Target, a DUF503 domain-containing protein from Chloroflexota (possibly a single domain of it): MVLGLLRIRLRFVAHSRKEKRALVKSVVERLRHRYNAAVSEAGDLDALDLTTIAIACLSSESAHADAQLQEIAGAVEGWRLDAEVIDIETELISV

Starting design, a nanobody (VHH) of 113 residues: DVQLQASGGGSVQAGGSLRLSCVASQNISGFPLTGWYRQVPGSQRERVALIVDGDLFYAGSVEGRFTISRDNAKNSIYLQMNNLKPEDSAVYYCRAFGDGNYWGQGTQVTVSS

This is the structural model for those sequences.
């Protein structure tokens, strides 16, 4: 078993903190459902135009784990047309 | 920026117990991974125990002897180490993976035979 870790920091536009929370929550829930992964907004909670999303997912082998992380990163990048990826970190852990 | 402070290491005889603590400077309850690693000089840092979204993962060499836990109210991660062996001697590091990748400063565990 391999644990895939992914952290993505995004810049985007939200017109209020309530709107930001709703948008990020929607993305987090879609990722959890589609990839059966542990997903949370892990940083930039007080910033209006930034969010950090952290993901952990299990896979049976390293090649699949890496492909899945790339697919998840792509889904997050495509979340909104006005979203910009500022930072990405990935890691694979044998478990 | 999150700071992790590890403590609870020390010297103990084989068969003994120690409890390691790691206190975070901020709330880490939403972080998808927290846990403990260990390292002996000249070797790679190795996974000991992880908490991932409520699931626990142990290295085979410590399973049944070590228990990882977390107290979200205290922003703390613990490692209860029972039936310690000389091969458990290492510097133990806590880790939190969330808005960044954070490591504690380490706490030395020495198990004598």
């Amino acid at each position: 078993m391999v644990l895939g870790l992914l952290r993505i920091r995004l810049r985007f536009v939200a017109h209020s903190r309530k709107e930001k929370r709703a948008l990020v929550k929607s993305v987090v829930e879609r990722l959890r459902h589609r990839y059966n992964a542990a997903v949370s907004e892990a940083g930039d909670l007080d910033a209006l135009d930034l969010t950090t999303i952290a993901i952990a997912c299990l896979s049976s082998e390293s090649a699949h784990a890496d492909a899945q992380l790339q697919e998840i990163a792509g889904a997050v990048e495509g979340w909104r047309l006005d979203a910009e990826v500022i930072d990405i970190e990935t890691e694979l852990i044998s478990v | 920026d999150v700071q992790l402070q590890a403590s609870g290491g020390g010297s103990v005889q084989a068969g003994g117990s120690l409890r390691l603590s790691c206190v975070a400077s901020q709330n880490i309850s939403g972080f998808p991974l927290t846990g403990w690693y260990r390292q002996v000089p000249g070797s790679q840092r190795e996974r000991v125990a992880l908490i991932v979204d409520g699931d626990l993962f142990y290295a085979g060499s410590v399973e049944g002897r070590f228990t990882i836990s977390r107290d979200n109210a205290k922003n703390s991660i613990y490692l209860q180490m029972n039936n310690l062996k000389p091969e458990d001697s290492a510097v133990y590091y806590c880790r939190a993976f969330g808005d960044g990748n954070y490591w504690g400063q380490g706490t030395q565990v020495t198990v004598s035979s």

The site lay on the target's β-strands and included the hydrophobic Leu3, Leu5, Ala38, Ala54, Ile55, Ala56, Leu58, Ile93 and Val95, along with the charged Arg7, Glu89 and Glu91. The nanobody met it with all three CDRs and framework Arg47. Numbering runs sequentially along each chain rather than by an antibody scheme, and residues belong to the nanobody unless assigned to the target.

All structures and binding changes were computed, and none was measured experimentally. Each design was compared with its parent, the best design up to that point, beginning with the starting sequence.

## Design 1: position 53

With p.Asp53Asn, the modelled interface was essentially unchanged. Asp53 in CDR2 lay against target Ala38, and the similarly sized asparagine did the same. An alanine methyl group offers nothing to a carboxylate, which may explain why the charge was dispensable. The parent was kept.

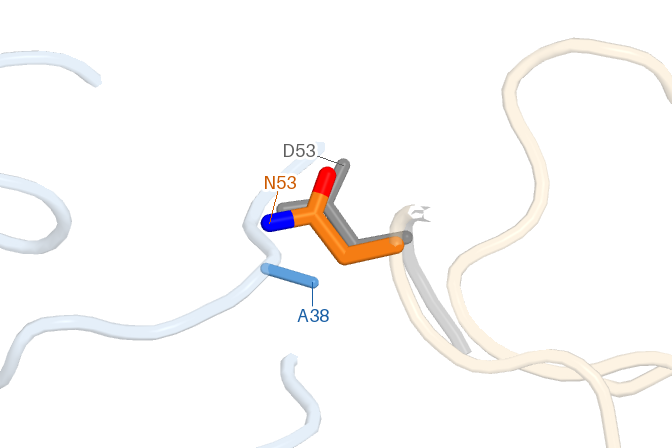
p.Asp53Asn beside target Ala38, with the old side chain gray, the new one orange and target residues blue. Only one of the repeated predictions is pictured each time, with dashes for its possible hydrogen bonds; only those that persist from model to model count as bonds in the text.

## Design 2: positions 95 and 97

The p.Arg95Asn + p.Phe97Trp design was predicted to bind far more weakly. In the parent's CDR3, Arg95 formed a salt bridge with target Glu91, and Phe97 rested on target Leu5, Leu6 and Arg7. Asparagine is short and uncharged, and tryptophan needs more room than phenylalanine. No reliable binding arrangement emerged, and either mutation could have been responsible.

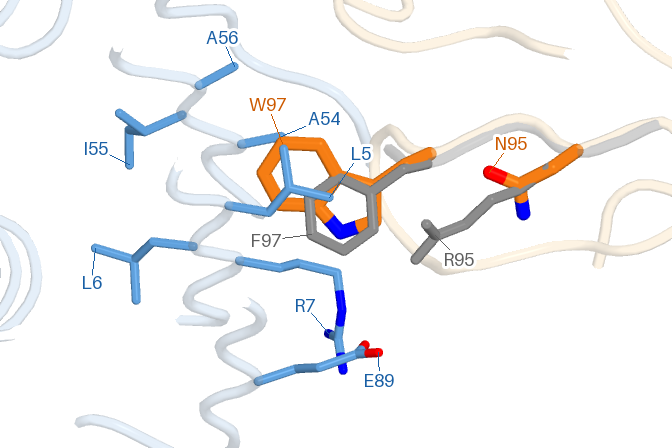
p.Arg95Asn + p.Phe97Trp laid onto the parent's pose, near target Leu5, Leu6, Arg7 and Glu89.

## Design 3: position 57

The modelled interface deteriorated sharply with p.Phe57Gly. The CDR2 phenylalanine had covered target Leu58 and Val95, whereas the glycine design could not be placed with confidence. Removing the ring presumably uncovered this hydrophobic patch, and glycine may also have loosened the backbone.

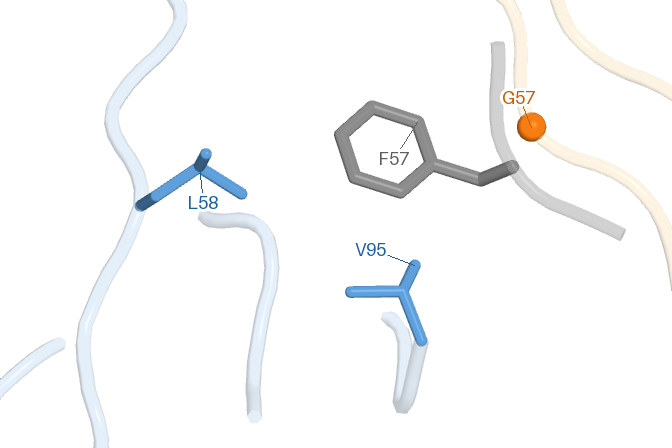
p.Phe57Gly with target Leu58 and Val95.

## Design 4: positions 52 and 97

Combining p.Val52Gly + p.Phe97Tyr gave much weaker predicted binding. Glycine removed the CDR2 side chain that had touched target Leu3, while tyrosine added a hydroxyl to the ring lying over target Leu5, Leu6 and Arg7. The complex became uncertain, and the cost could not be divided between lost packing and added polarity.

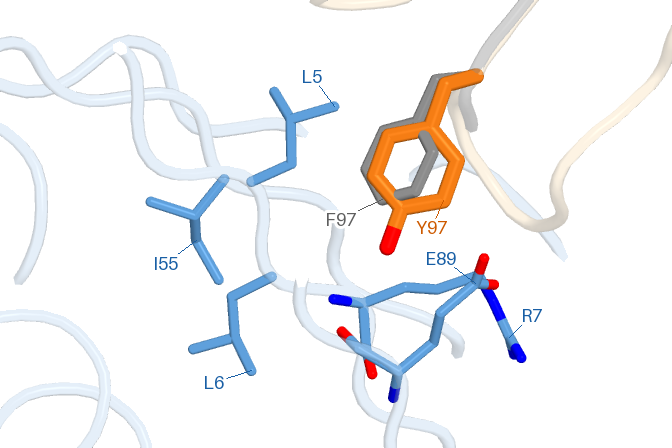
p.Phe97Tyr laid onto the parent's pose, near target Leu5, Leu6, Arg7, Ile55 and Glu89.

## Design 5: positions 97 and 100

For p.Phe97Gly + p.Gly100Phe, the modelled interface deteriorated greatly. The pair moved an aromatic ring along CDR3, from a well-packed position to one that had only grazed target Arg7. No dependable pose resulted. The new ring apparently could not substitute for the old one, although losing the flexibility of Gly100 may have been harmful in itself.

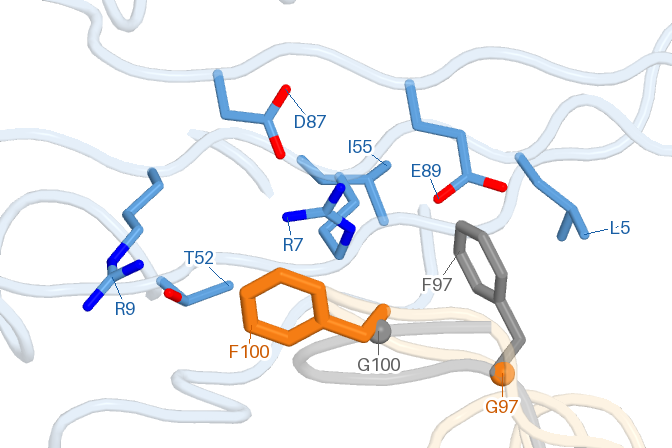
p.Phe97Gly + p.Gly100Phe laid onto the parent's pose, near target Leu5, Arg7, Thr52 and Glu89.

## Design 6: positions 52 and 101

A nanobody carrying p.Val52Ile + p.Asn101Val was predicted to bind much more weakly. Val52 had sat against target Leu3, and Asn101 in CDR3 had only brushed target Glu89. Isoleucine might have crowded the first contact, or valine might have disturbed the loop. With no trustworthy complex to inspect, the contacts did not explain so large a loss.

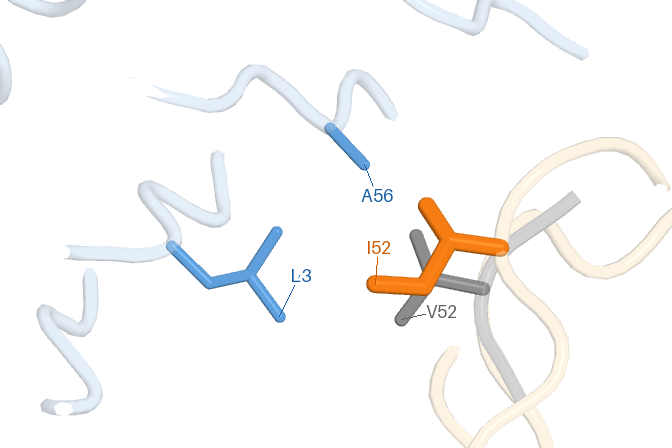
p.Val52Ile with target Leu3 and Ala56.

## Design 7: positions 50 and 101

The mutations p.Leu50Val + p.Asn101Ile severely worsened the modelled interface, leaving the nanobody's placement unresolved. Leu50 in CDR2 had reached target Ile93, which the shorter valine might have failed to do. However, the polar Asn101 near target Glu89 was again replaced by a β-branched hydrophobic residue, a possible cause shared with design 6.

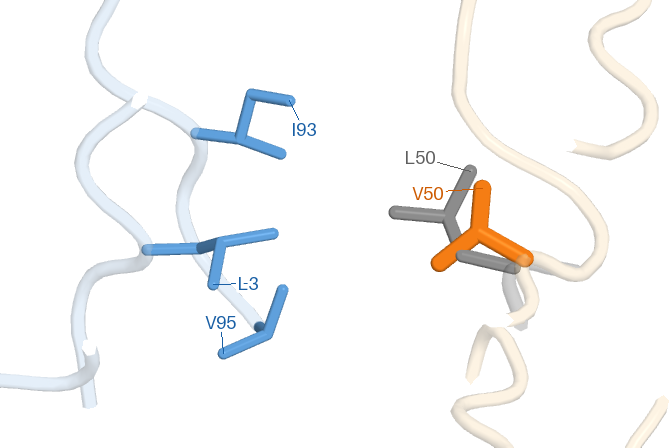
p.Leu50Val laid onto the parent's pose, with target Leu3, Ile93 and Val95.

## Design 8: position 99

Predicted binding stayed about level with p.Asp99Asn. Asp99 in CDR3 had contacted target Ala42, Gly43 and Thr52, of which asparagine retained only Ala42. Neither the negative charge nor the lost contacts therefore seemed to contribute much. The starting design remained the parent.

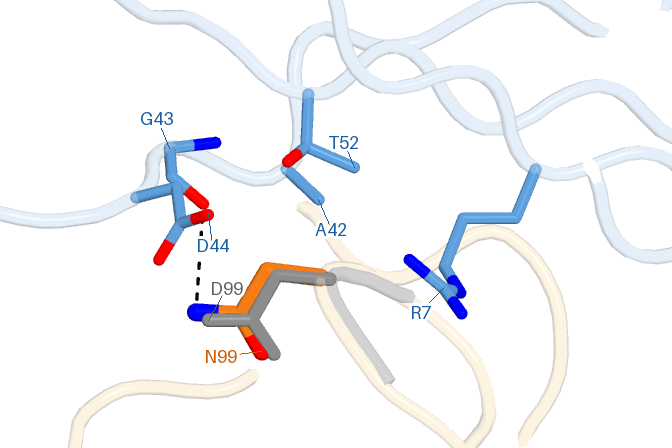
p.Asp99Asn near target Arg7, Ala42, Gly43, Asp44 and Thr52.

## Design 9: position 95

On its own, p.Arg95Lys was predicted to weaken binding drastically. Lysine preserved the positive charge that had paired with target Glu91, yet no convincing complex formed. This suggested that the salt bridge depended on arginine's longer reach or its flat guanidinium group, which can engage both oxygens of a carboxylate.

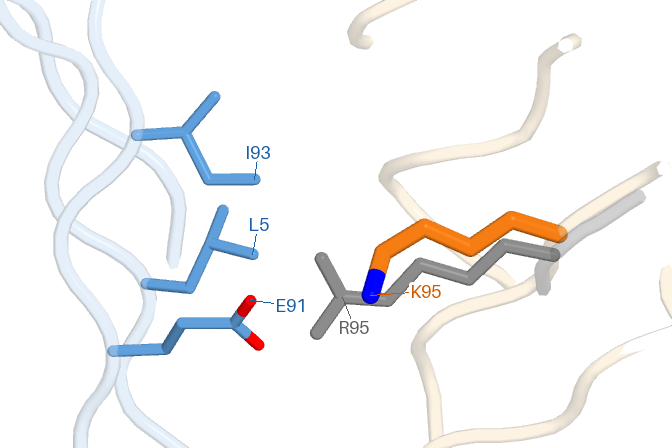
p.Arg95Lys with target Leu5, Glu91 and Ile93.

## Design 10: positions 32 and 99

The modelled interface improved with p.Pro32Gln + p.Asp99Ala, and this design became the parent. In CDR1, Pro32 had touched only target Ala54. Gln32 lay against target Ala54 and Ile55 and hydrogen-bonded to the backbone of both, and to that of target Ala38. Ala99 made only glancing contact where aspartate had been packed. Elsewhere, Phe97 gained contact with target Glu89, and Gly30 lost its backbone hydrogen bond to target Ser40. The longer reach of glutamine was a plausible source of the gain, but neither mutation was tested alone.

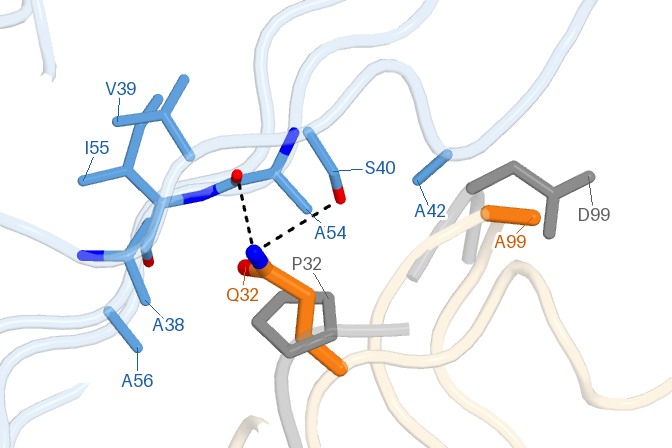
p.Pro32Gln + p.Asp99Ala with target Ala38, Ser40, Ala42, Ala54 and Ile55.

## Design 11: position 57

After p.Phe57Tyr, the nanobody was predicted to bind far more weakly and had no well-defined position on the target. Only a hydroxyl had been added to the ring that met target Leu58 and Val95. It may have clashed or been buried without a partner. Together with design 3, this pointed to a need for a nonpolar ring of phenylalanine's size.

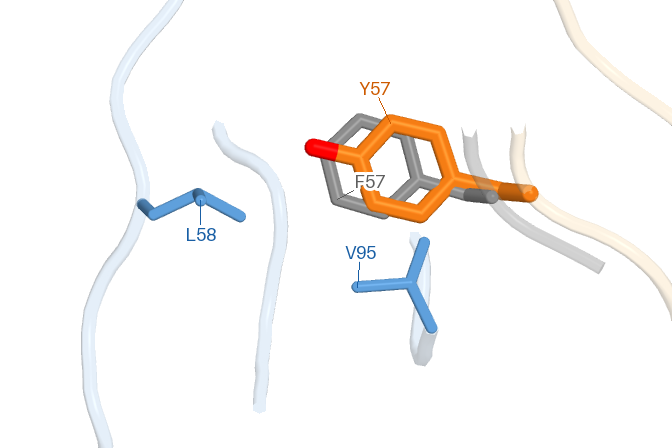
p.Phe57Tyr with target Leu58 and Val95.

## Design 12: position 33

A large deterioration of the modelled interface followed p.Leu33Ile. Leu33 in CDR1 had nestled against target Leu5, while the isoleucine design yielded no credible pose. The two residues match in size and are both hydrophobic, so shape was the likely cause: isoleucine branches closer to the backbone, which could alter the packing or the loop conformation.

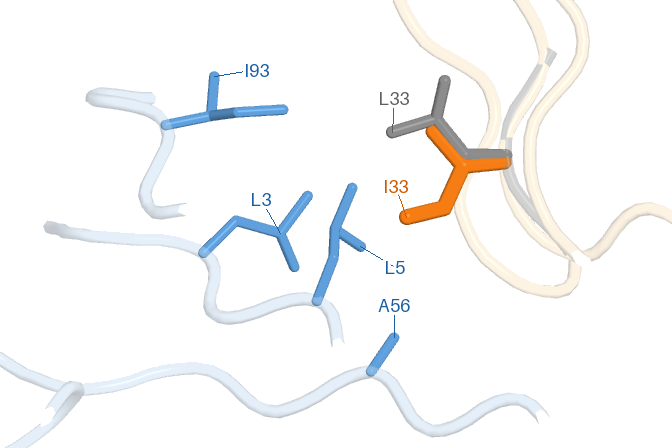
p.Leu33Ile laid onto the parent's pose, with target Leu3, Leu5, Ala56 and Ile93.

## Design 13: position 32

With p.Gln32Leu, the nanobody was predicted to bind more tightly. Leucine gave up glutamine's hydrogen bonds to the target backbone but extended the packing from target Ala54 and Ile55 to include target Ala38 and Ala56. Phe97 no longer contacted target Glu89. Covering this alanine-rich surface with a nonpolar side chain appeared to be worth more than the polar bonds. This design, which retained Ala99, became the parent.

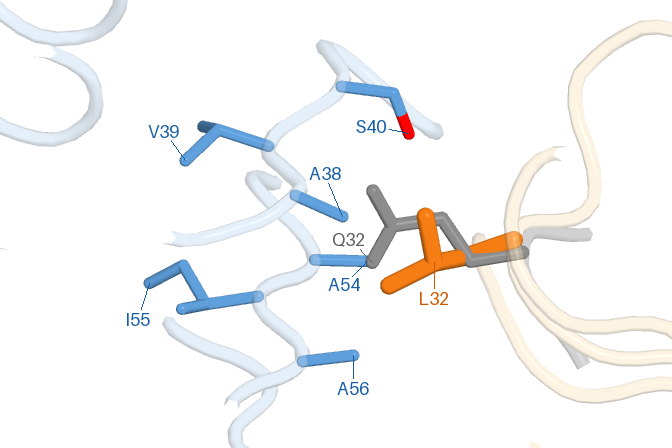
p.Gln32Leu with target Ala38, Ala54, Ile55 and Ala56.

## Design 14: positions 30 and 32

The p.Gly30Met + p.Leu32Glu pair made the modelled interface far worse, and the pose could no longer be trusted. Glutamate would have brought a charge onto the nonpolar patch around target Ala54 and, unlike glutamine, its side chain normally cannot donate hydrogen bonds to backbone carbonyls. Methionine added bulk where Gly30 had skimmed target Ser40 and Ala42. Either could have accounted for the loss.

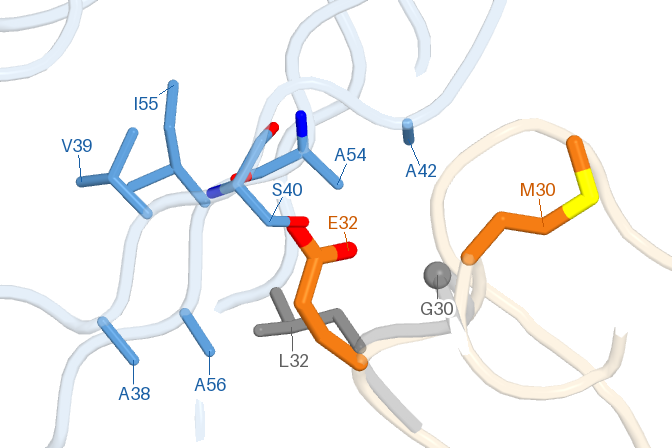
p.Gly30Met + p.Leu32Glu laid onto the parent's pose, near target Ala38, Ser40, Ala42 and Ala54.

## Design 15: positions 32 and 97

Predicted binding fell steeply with p.Leu32Phe + p.Phe97Val, and the nanobody shifted on the target. Phe32 kept target Ala38, Ala54 and Ala56 but exchanged target Ile55 for Leu5. Val97 touched target Leu3, whereas Phe97 had covered target Leu5 and Arg7. Leu33 moved from target Leu5 to Leu3 and Val95, Leu50 lost target Ile93, and the Arg47 hydrogen bond slid from the backbone of target Ser94 to that of Val95. The larger residue at 32, the smaller one at 97, or both may have displaced the interface.

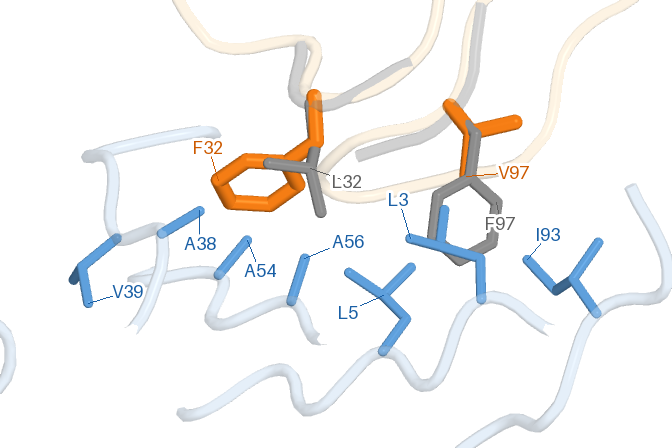
p.Leu32Phe + p.Phe97Val, with the parent laid onto the new pose, near target Leu3, Leu5, Ala38, Ala54 and Ala56.

## Design 16: positions 53 and 98

The modelled interface deteriorated heavily under p.Asp53Leu + p.Gly98Trp, with no reliable complex obtained. Leucine replaced a polar residue beside target Ala38. Tryptophan replaced a CDR3 glycine that lay just within reach of target Arg7, Ala42, Thr52 and Ala54, where a large ring might not have fitted. Design 1 had shown tolerance only for asparagine at 53, so leucine could not be ruled out as a cause.

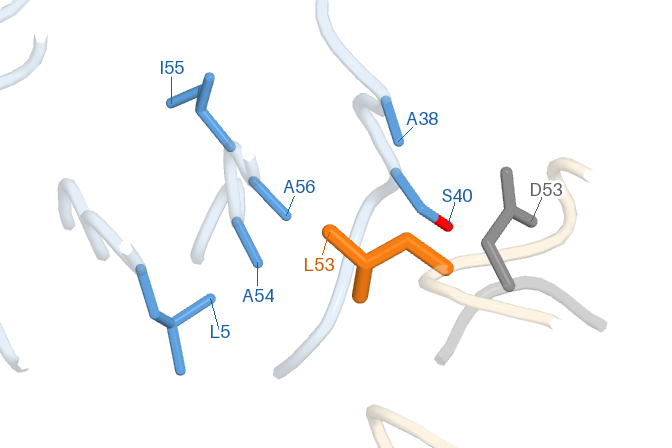
p.Asp53Leu near target Leu5, Ala38, Ser40 and Ala54.

## Design 17: position 50

The p.Leu50Phe design was predicted to bind much more weakly. Phenylalanine kept leucine's contact with target Ile93 and also reached target Val95, while Arg47 gained packing against target Ile93 and Ser94. These added contacts did not explain the outcome. The rigid ring may have fitted less comfortably even though it touched more of the target.

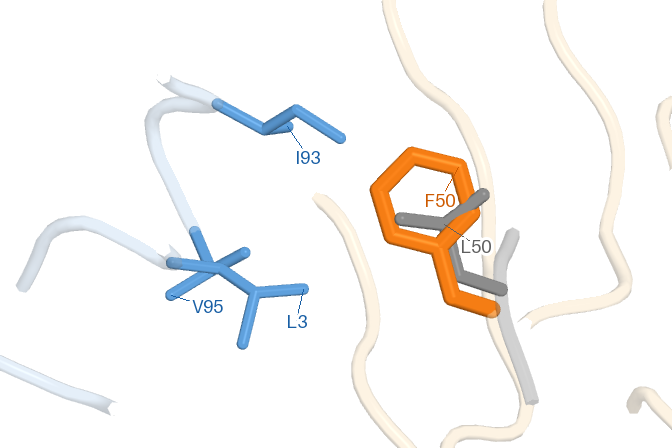
p.Leu50Phe with target Leu3, Ile93 and Val95.

## Design 18: position 50

With p.Leu50Trp, the modelled interface again deteriorated sharply. The leucine that met target Ile93 was replaced by a still larger ring, and no stable placement was found. Alongside designs 7 and 17, this suggested a space closely matched to leucine.

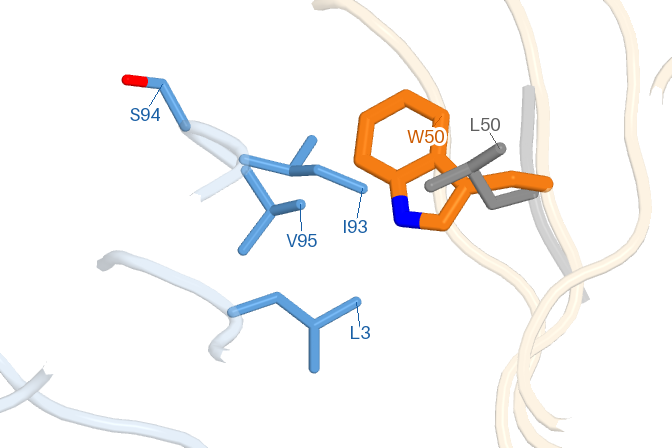
p.Leu50Trp laid onto the parent's pose, with target Leu3, Ile93, Ser94 and Val95.

## Final design and requirements of the site

The best overall was design 13, which carried p.Pro32Leu + p.Asp99Ala relative to the start. It was predicted to bind far more tightly than the starting nanobody, although confidence in its interface was only moderate.

Final sequence: DVQLQASGGGSVQAGGSLRLSCVASQNISGFLLTGWYRQVPGSQRERVALIVDGDLFYAGSVEGRFTISRDNAKNSIYLQMNNLKPEDSAVYYCRAFGAGNYWGQGTQVTVSS

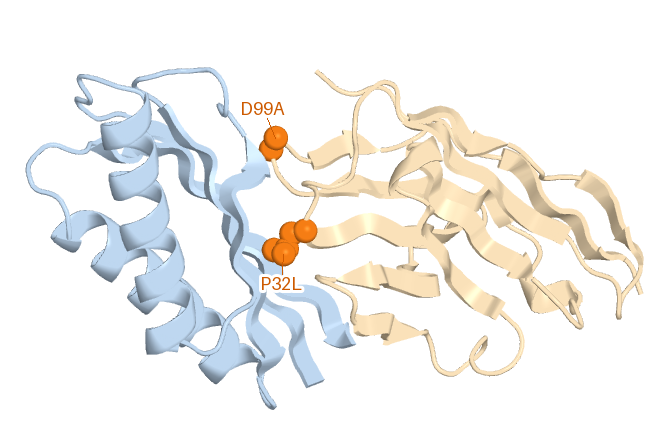
The final complex, with the target pale blue, the nanobody pale orange and the side chains that differ from the start as orange spheres.

The predictions favored closely fitted nonpolar side chains across the target's strands. At position 32, leucine suited target Ala38, Ala54, Ile55 and Ala56 better than glutamine did. The other hydrophobic supports were Leu33 on target Leu5, Leu50 on target Ile93 and Phe57 on target Val95, each sensitive to even a modest change. Val52 on target Leu3 and Phe97 on target Leu5 and Arg7 also appeared worth keeping, although they were altered only in combinations.

Among polar contacts, the predictions favored arginine at 95 opposite target Glu91. Arg47 bonded to the backbone of target Ser94 but was never mutated. Positions 53 and 99 did not need a negative charge.

The changes to avoid were lysine at 95, isoleucine at 33, aromatic rings at 50, and loss or hydroxylation of the ring at 57. Paired mutations argued, less firmly, against glutamate or phenylalanine at 32, bulky replacements for Gly30, Gly98 and Gly100, and β-branched hydrophobic residues at 101. Throughout, the modelled interface favored precise shape over added bulk.